# Designing a minibinder for a Bacteroidota RES domain-containing protein

The target is a RES domain-containing protein from Bacteroidota.

Target sequence: MEVFRLSSSKYANDLSGTGAKIHGGRWNRKGDAVLYTAGTRALALVEVLVHTTNAYLPLNYQLITIYIPDDSILTIPTKSLPEDWNNIEPSESTSKISTAWLNANEYLSLRVPSVVVEGEYNFLINPLHADFSKVKILRMEDFNFDNRLLKH

Starting minibinder sequence: QSKEELLDEIYNALERMRRANAAIQAFEYGGGPGGDKDKDKDKDISEEELKEAKREYREAMIELAKAAAKYMDRSQ

Modelled complex:
Amino acid sequence: MEVFRLSSSKYANDLSGTGAKIHGGRWNRKGDAVLYTAGTRALALVEVLVHTTNAYLPLNYQLITIYIPDDSILTIPTKSLPEDWNNIEPSESTSKISTAWLNANEYLSLRVPSVVVEGEYNFLINPLHADFSKVKILRMEDFNFDNRLLKH
Amino acid sequence: QSKEELLDEIYNALERMRRANAAIQAFEYGGGPGGDKDKDKDKDISEEELKEAKREYREAMIELAKAAAKYMDRSQ
């Protein structure tokens, strides 16, 4: 299946999950390498825009289409998520889920609901999983933000 | 709906989200060095403002997602 990532051109070929490892996120602790991807191109755009609220966007982005195997995806029903999973400020409840997924190392990918777009999903990919060698960049397209989106 | 109109919708939604997020951050971290937890009267007023800021954030996020989806369709 195809998933999408919007990344600066400098890091567009980097599938290591190092950015998430350094900074942490809703679904990963600092120190855990996780590659975040979006189920749709529009979600990939929205995820970048939401996370840049305090800084200028870099100018040179690429929209990256990534192949992932669809036979190694752990799905979590929204009903099974902690009640605070979609809080604006993340708690440890969601990162504990991904820690369990990473430690089990059974599934290549974890599908989580987007807090940004209802009914859409992000796909977390474990770069240390044995099947990560099957993850491939299919296409990279130049993506230019409009000046209105770039300024503060 | 034109591409320019969609960009206006994205920008306006994003600005609303940024303003709401700034209010959320100011409430949660604006206690500053003088922000003693024992001074809770300002928190009651701030908690209502926080609840409204969170609602505004979520509403603007929905509008951003709608406009972004249409924009990406036209960009293909």
């Amino acid at each position: 299946m195809e998933v999408f990532r919007l990344s600066s051109s400098k890091y567009a070929n980097d599938l290591s999950g190092t950015g998430a490892k350094i900074h942490g996120g809703r679904w990963n602790r600092k120190g855990d390498a996780v590659l975040y991807t979006a189920g749709t191109r529009a979600l990939a755009l929205v995820e970048v825009l939401v996370h840049t609220t305090n800084a200028y966007l870099p100018l040179n982005y690429q929209l990256i289409t990534i192949y992932i195997p669809d036979d190694s995806i752990l799905t979590i029903p929204t009903k099974s998520l902690p009640e605070d999973w979609n809080n604006i400020e993340p708690s440890e409840s969601t990162s504990k889920i991904s820690t369990a997924w990473l430690n089990a190392n059974e599934y290549l990918s974890l599908r989580v609901p987007s807090v940004v777009v209802e009914g859409e999903y992000n796909f977390l990919i474990n770069p240390l999983h044995a099947d990560f060698s099957k993850v491939k960049i299919l296409r990279m397209e130049d993506f230019n933000f409009d000046n209105r989106l770039l300024k503060h | 709906q034109s591409k320019e109109e969609l960009l206006d919708e994205i920008y306006n939604a994003l600005e609303r989200m940024r303003r709401a997020n700034a209010a959320i951050q100011a409430f949660e971290y604006g206690g500053g060095p003088g922000g003693d937890k024992d001074k809770d009267k300002d928190k009651d007023i701030s908690e209502e403002e926080l609840k409204e800021a969170k609602r505004e954030y979520r509403e603007a996020m929905i509008e951003l997602a709608k406009a972004a989806a249409k924009y990406m369709d036209r960009s293909q």

All structures and effects on binding described here are predicted by computer, and none has been measured.

Design 1. Mutating the binder's Glu15 to Gln leaves predicted affinity essentially unchanged. Glu15, in the first helix, has no consistent contact with the target, and Gln only grazes the target's His152. The binder's Arg18 gains a hydrogen bond to that histidine, with no evident benefit. The starting sequence remains the parent.

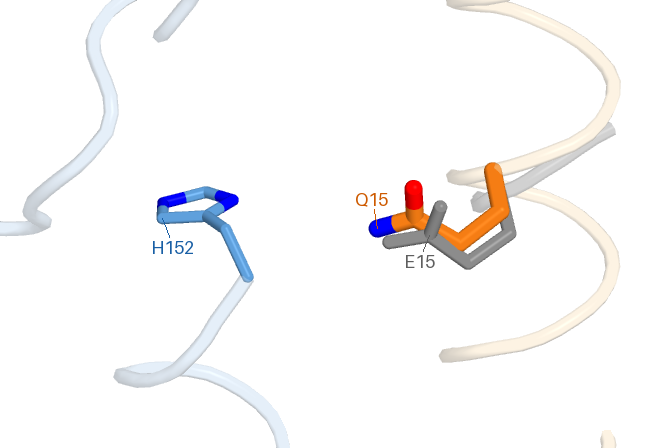
Glu15 to Gln beside the target's His152, with the old side chain in gray, the new one in orange and target residues in blue. Throughout, dashed lines are the polar contacts of just the one model drawn; the text follows the consensus of the predictions, so the two can differ.

Design 2. With Met61 to Ala, in the second helix, the modelled interaction gets stronger. Met lies against the target's Val115 and Val116, whereas Ala reaches only Val116. Meanwhile, the binder's Leu14 gains contact with the target's Val50, and Arg18 forms a hydrogen bond to the backbone of the target's Thr52. The shorter side chain may let the helices settle more closely onto the target. This design becomes the parent sequence.

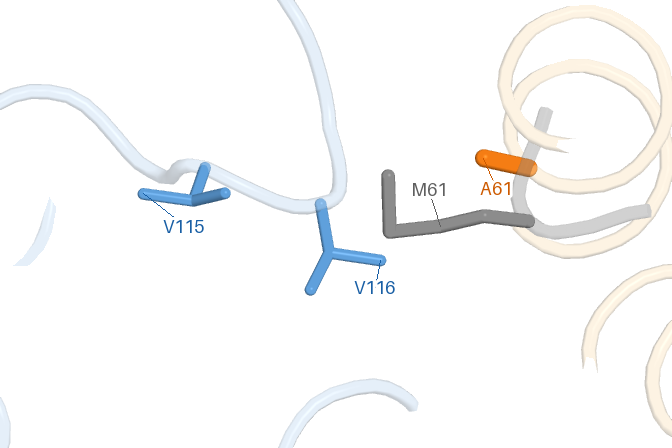
Met61 to Ala, with the target's Val115 and Val116.

Design 3. Glu4 to Ser and Tyr57 to Trp together increase predicted affinity. In the parent, Glu4 only brushes the target's Arg148, while Ser hydrogen-bonds to it, including through the backbone. Ser also removes a negative charge that lay near the target's Asp146 in the starting design. In the second helix, Trp keeps the contact Tyr made with the target's Ile88 and extends its larger ring to Val116. The binder's Arg58 gains a hydrogen bond to the backbone of the target's Val115. Either mutation could account for the gain, and both are carried forward.

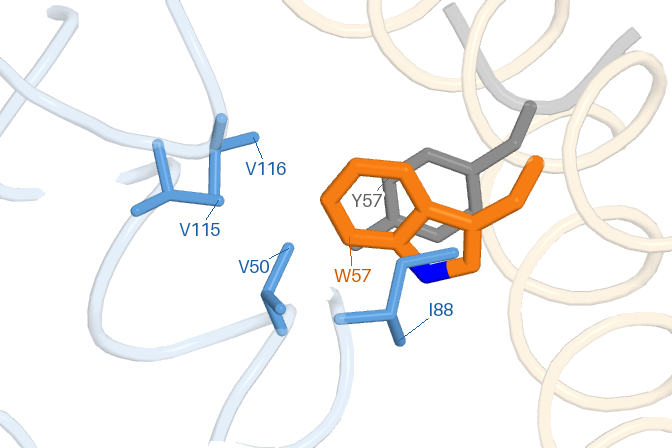
Tyr57 to Trp among the target's Val50, Ile88, Val115 and Val116.

Design 4. Met72 to Phe, combined with Gln76 to Val, is expected to hurt binding. Phe occupies the same site as Met, against the target's Arg41, Ala42, Leu45 and Phe143. At the binder's C-terminus, Val loses the light contact Gln made with the target's Arg41. A rigid ring may fit less well than flexible Met, but the contacts do not show which mutation is responsible. Neither is kept.

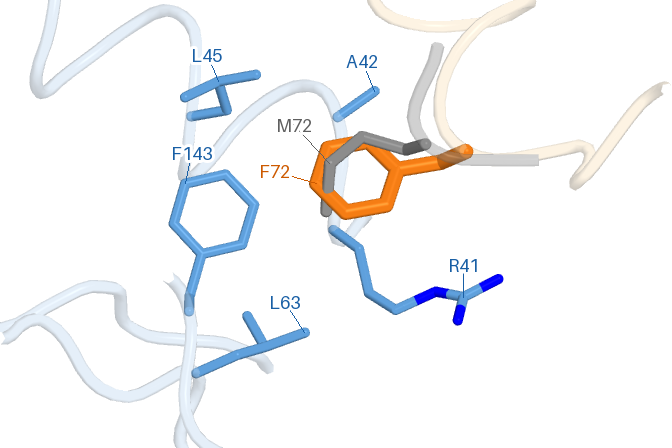
Met72 to Phe, surrounded by the target's Arg41, Ala42, Leu45, Leu63 and Phe143.

Design 5. A binder carrying Arg18 to Glu and Ala61 to Ile is much less likely to bind, by the model. In the parent, Arg18 hydrogen-bonds to the target's Asn54 and to the backbone at Leu49 and Thr52, while Ala61 sits lightly by Val116. The mutant cannot be placed reliably, so its contacts are unknown. Glu cannot donate hydrogen bonds as Arg does, and branched Ile may crowd the interface. The parent sequence stays.

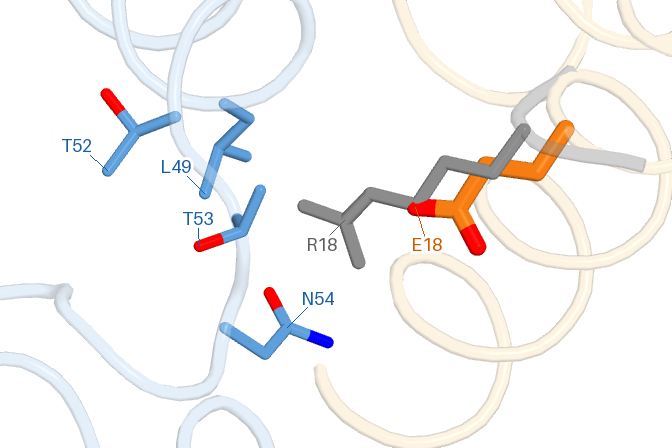
Arg18 to Glu near the target's Leu49, Thr52, Thr53 and Asn54.

Design 6. Trp57 to Phe together with Arg58 to Ile makes predicted binding far weaker. Again, the model finds no trustworthy arrangement of the complex. In the parent, Trp57 covers the target's Ile88 and Val116, and Arg58 hydrogen-bonds to the backbone of Val115. Phe offers less surface and Ile has no polar side-chain group, so the pair probably undermines the hold on these target loops. Both are discarded.

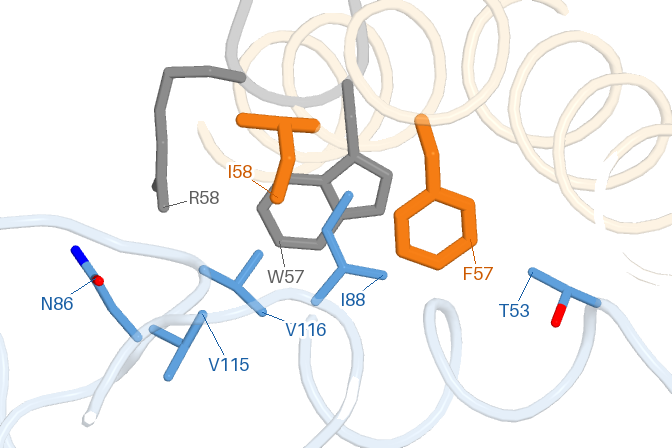
Trp57 to Phe and Arg58 to Ile, facing the target's Asn86, Ile88, Val115 and Val116.

Design 7. Predicted affinity decreases when Ile10 is mutated to Thr. Ile, in the first helix, rests against the target's Leu149, but Thr loses this contact and only skims Leu49. The binder's Tyr11 picks up contacts with the target's Leu149 and His152, which evidently do not compensate. A small, polar side chain seems poorly suited to these leucines, and Ile10 stays.

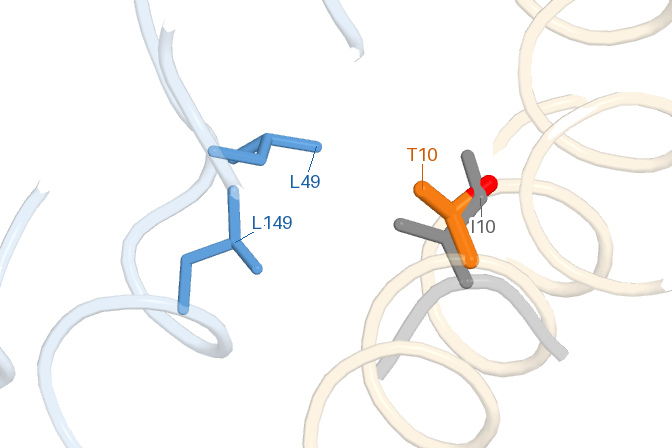
Ile10 to Thr, with the target's Leu49 and Leu149.

Design 8. Returning Ala61 to Met greatly weakens the modelled interaction. Met makes fuller contact with the target's Val116, but the binder's Trp57 loses its own contact there, and Arg58 loses its hydrogen bond to the backbone of the target's Val115. Met and Trp appear to compete for the same space, so a better contact at one position comes at its neighbors' expense. Ala61 is retained.

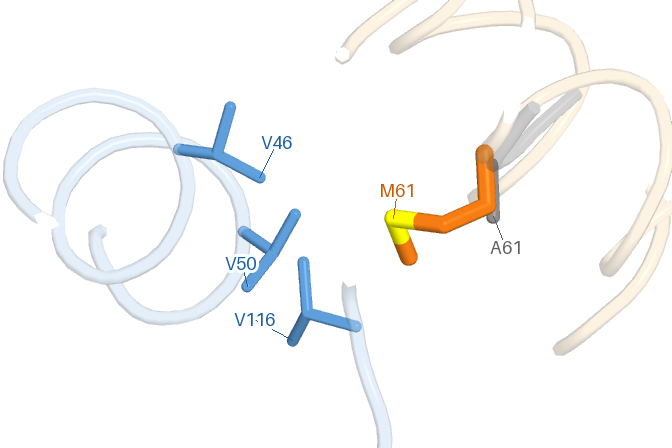
Ala61 to Met near the target's Val46, Val50 and Val116.

Design 9. Ile10 to Met, Tyr11 to Ala and Glu15 to Gln are together expected to help binding. Met keeps the contact with the target's Leu149 and also reaches Leu45. Tyr11 made only glancing contacts with the target's Asn54, Arg148, Leu149 and His152, whereas Ala sits snugly against Arg148. Position 15 stays peripheral, trading a faint contact with the target's Asn54 for one with His152. Since Gln15 alone was neutral in an earlier parent, closer packing at positions 10 and 11 is the likelier explanation. All three mutations enter the parent sequence.

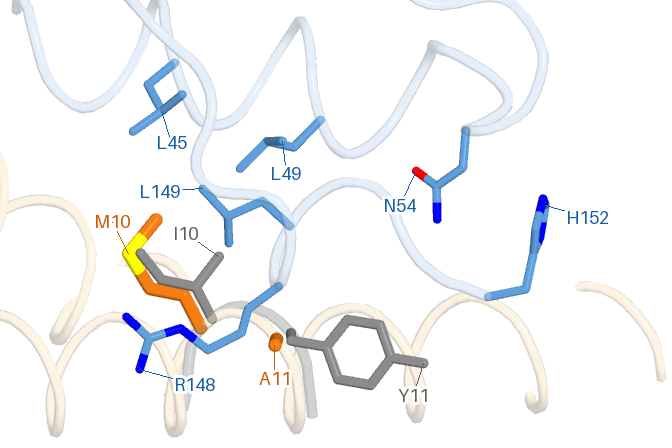
Tyr11 to Ala and Ile10 to Met, with the target's Leu45, Leu49, Arg148, Leu149 and His152.

Design 10. Gln25 to Arg makes little difference to predicted binding. Gln, in the first helix, is just within reach of the target's Glu89, and Arg forms a salt bridge with it. The backbone of the binder's Met72 gains a hydrogen bond to the target's Arg41, while Lys54 loses contact with the target's Ile88. These changes may cancel, or the salt bridge may be worth little in competition with water. The mutation is not adopted.

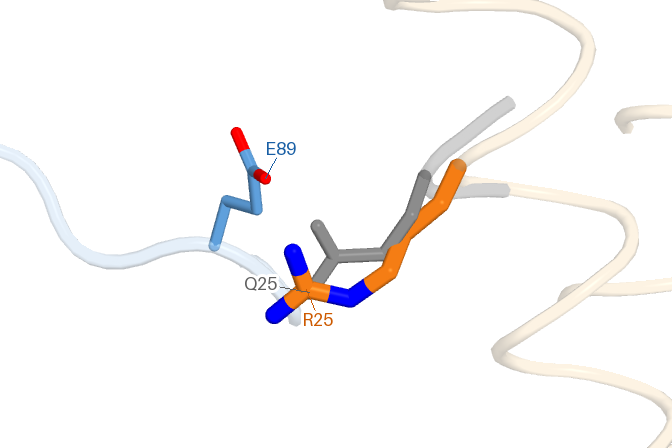
Gln25 to Arg opposite the target's Glu89.

Design 11. After Ser46 to Thr, the binder is about as likely to bind as before, by the model. This loop position makes no lasting contact with the target as either residue, so an extra methyl group has little to act on. The parent is unchanged.

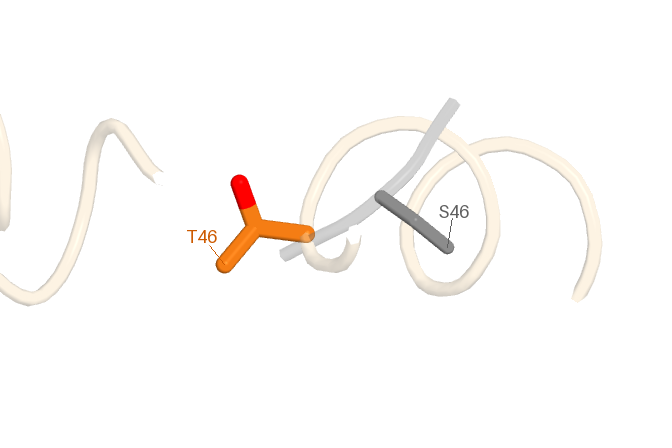
Ser46 to Thr, with no target residue close enough to be drawn.

Design 12. Combining Arg18 to His, Asn21 to Lys and Gln25 to Arg holds predicted affinity roughly level. His gives up the hydrogen bonds to the backbone of the target's Leu49 and Thr52 and leans on His152 instead. Lys21 turns a marginal contact with the target's Ile88 into a firm one, Arg25 pairs with Glu89, and the binder's Tyr71 gains contact with the target's Phe143. The new interactions may offset the lost ones, which suggests that Arg18 is replaceable in some settings. None of the mutations is kept.

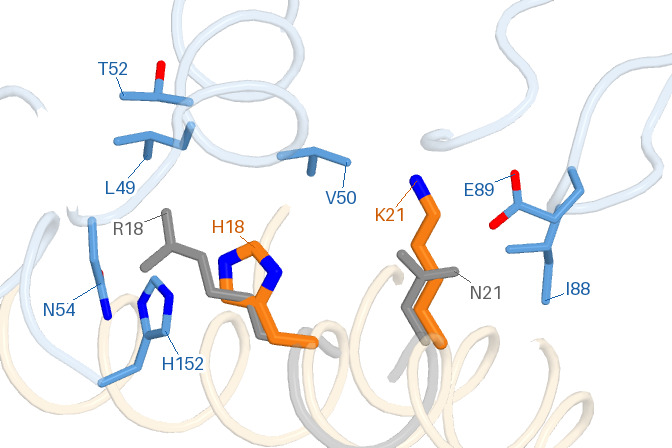
Arg18 to His and Asn21 to Lys, with the target's Leu49, Thr52, Ile88, Glu89 and His152.

Design 13. With Ala61 to Trp, predicted affinity decreases sharply. The large ring contacts the target's Val46, Val50 and Val116, far more surface than Ala reaches. However, the binder's Trp57 loses its contact with Val116, just as it did beside Met61. Crowding is again the likely cause, even though the new side chain matches the hydrophobic character of the site. Ala61 stays.

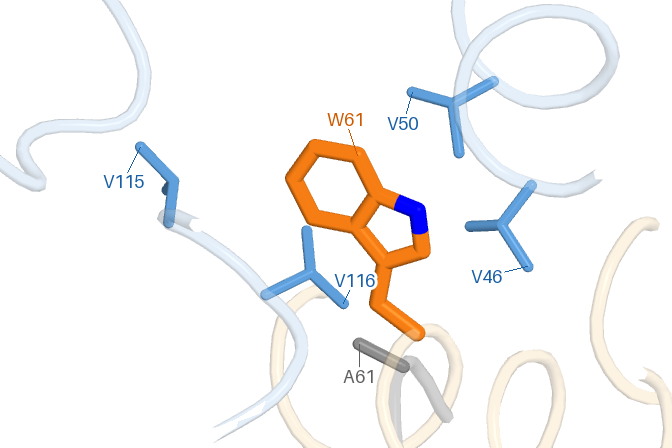
Ala61 to Trp among the target's Val46, Val50, Val115 and Val116.

Design 14. The modelled interaction gets much weaker with Asp8 to Asn, Met17 to Thr and Arg18 to Val. Asn reduces a salt bridge with the target's Arg148 to a hydrogen bond. Thr hardly reaches the target's Val50, which Met covered, and Val18 forfeits the hydrogen bonds to the backbone of Leu49 and Thr52. The binder's Arg58 also loses its bond to the target's Val115. With losses all along the first helix, no single mutation can be blamed, and all are dropped.

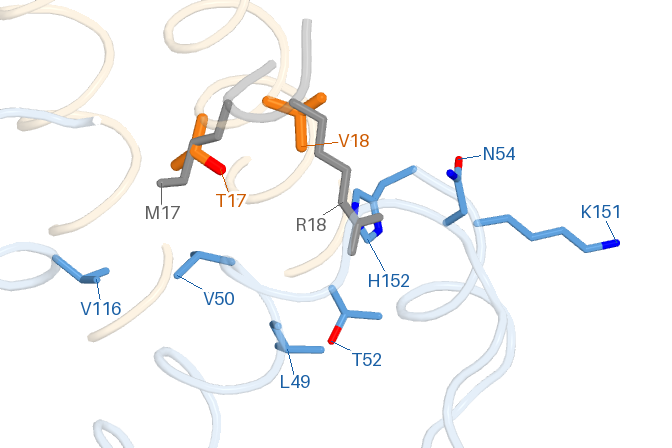
Arg18 to Val and Met17 to Thr, near the target's Leu49, Val50, Thr52 and Asn54.

Design 15. Gln25 to Arg, Glu28 to Asn and Pro33 to Met have no appreciable joint effect on predicted binding. Arg25 once more lies against the target's Glu89 and forms a salt bridge. Position 28 only grazes that glutamate before and after, and loop position 33 stays clear of the target. Adding a complementary charge here seems to bring little even when a nearby like charge is removed. The parent sequence stands.

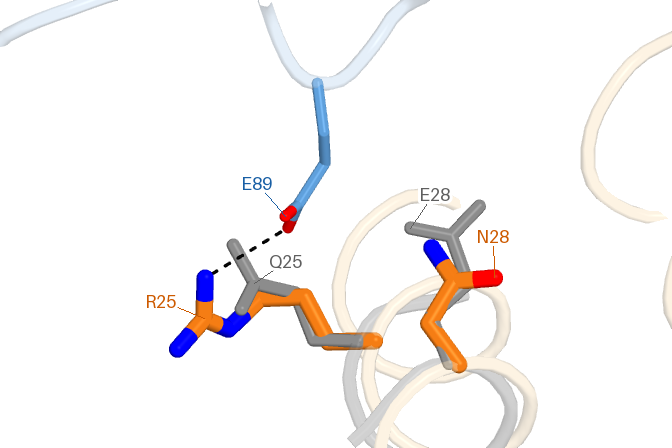
Gln25 to Arg and Glu28 to Asn beside the target's Glu89.

Design 16. Gln25 to Tyr, Leu64 to Tyr and Met72 to Ile leave the binder far less likely to bind, by the model, which yields no dependable complex. In the parent, Gln25 is marginal, but Leu64 contacts the target's Val46 and Met72 nestles among Arg41, Ala42, Leu45 and Phe143. A bulky Tyr64 or a branched Ile72 could spoil this fit, although there are no new contacts to confirm it. The mutations are set aside.

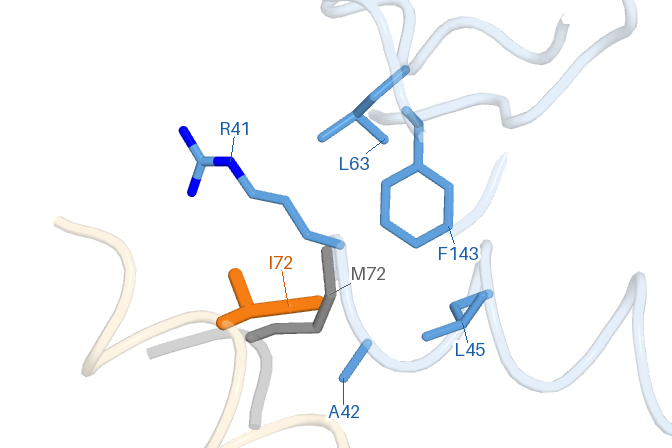
Met72 to Ile, with the target's Arg41, Ala42, Leu45, Leu63 and Phe143.

Design 17. Shortening Leu7 to Val leaves the modelled interaction about as strong. Both residues contact the target's Asp146, Arg148 and Leu149. The binder's Met10 slips away from the target's Leu45, while Tyr71 gains contact with the target's Phe143 and the Met72 backbone hydrogen-bonds to Arg41. The site appears to accept either aliphatic side chain, and Leu7 is retained.

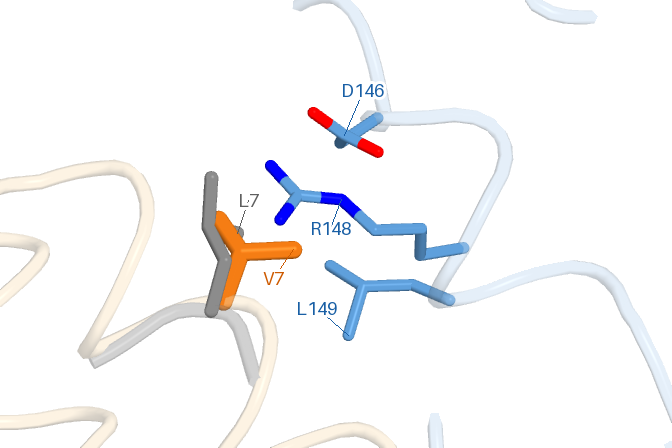
Leu7 to Val against the target's Asp146, Arg148 and Leu149.

Design 18. Arg18 to Gln, Ala61 to Arg and Gln76 to Ala are expected to hurt binding badly. Gln18 exchanges hydrogen bonds to the target's backbone for contact with His152, which the binder's Leu14 now also meets. Ala76 keeps only a trace of the contact with the target's Arg41. Arg61 lies against the target's Val115 and Val116 and hydrogen-bonds to the Val115 backbone. But the binder's Trp57 loses Val116, and Arg58 loses its bonds to the backbone of the target's Asn86 and Val115. This resembles the crowding by other large residues at position 61, though the accompanying mutations may contribute. None is carried forward.

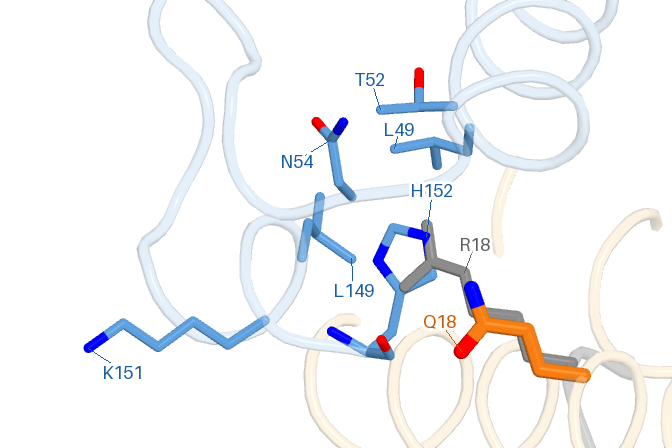
Arg18 to Gln near the target's Leu49, Thr52, Asn54 and His152.

Design 19. Predicted binding is much weaker with Lys54 to Pro and Ala68 to Ile, both in the second helix. Pro keeps little of the contact Lys made with the target's Ile88 and may distort the helix. Ala68 lightly meets the target's Ala42 and Val46, while Ile presses against both and against Leu45. The binder's Trp57 gains contact with the target's Val115, but Arg58 loses its hydrogen bond there, Met10 loses the target's Leu45, and Leu64 loses Val46. Ile may be wedging the surfaces apart, though its effect cannot be separated from that of Pro. The parent is kept.

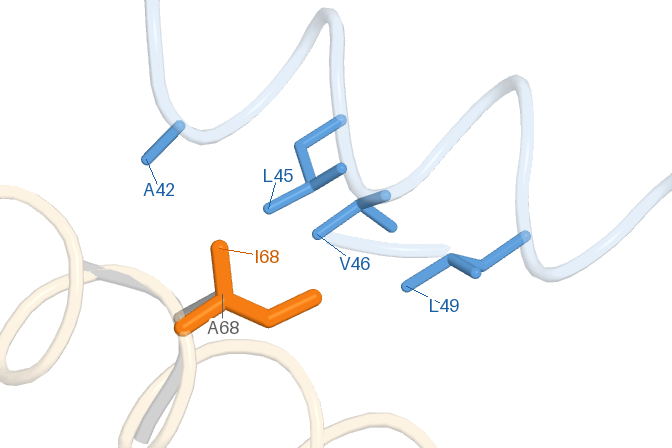
Ala68 to Ile, facing the target's Ala42, Leu45, Val46 and Leu49.

The best sequence overall is design 9, with far stronger predicted binding than the start and a confidently modelled interface. It carries Glu4 to Ser, Ile10 to Met, Tyr11 to Ala, Glu15 to Gln, Tyr57 to Trp and Met61 to Ala.

Final sequence: QSKSELLDEMANALQRMRRANAAIQAFEYGGGPGGDKDKDKDKDISEEELKEAKREWREAAIELAKAAAKYMDRSQ

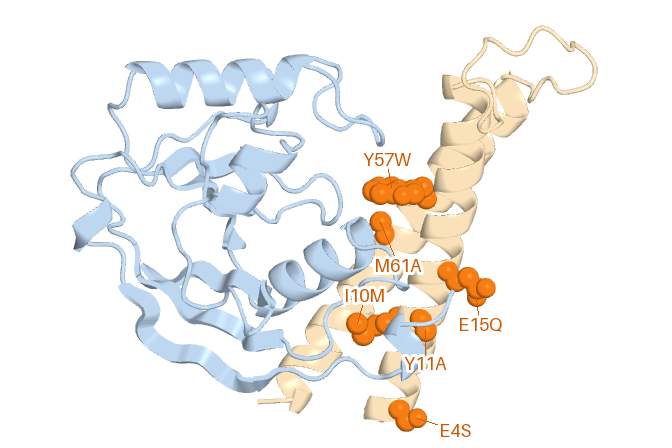
The final complex, with the target in pale blue, the binder in pale orange and side chains that differ from the start as orange spheres.

For this target, the predictions favor a closely fitted hydrophobic face. The binder's Leu7, Met10, Leu14 and Met17 cover the target's Leu45, Leu49, Val50 and Leu149. On the second helix, Leu64, Ala65, Tyr71 and Met72 meet the target's helix from Arg41 to Val46, along with Val117 and Phe143. Position 10 is best served by a sizable nonpolar residue, and position 57 by a large aromatic that spans the target's Ile88 and Val116. Small residues matter too: the clearest preference is for Ala at position 61, and the best design also has Ala at 11 and 68.

Around this face, the favored design uses Ser4 and Asp8 to engage the target's Arg148, and Arg18 and Arg58 to donate hydrogen bonds to the target's backbone. The predictions argue against bulk at position 61 and a small polar residue at 10. Less certainly, because the mutations came in groups, they argue against replacing Arg58, Leu64 or Met72, enlarging Ala68, or putting Pro in the second helix. A salt bridge to the target's Glu89 and changes in the binder's connecting loop offer little predicted gain.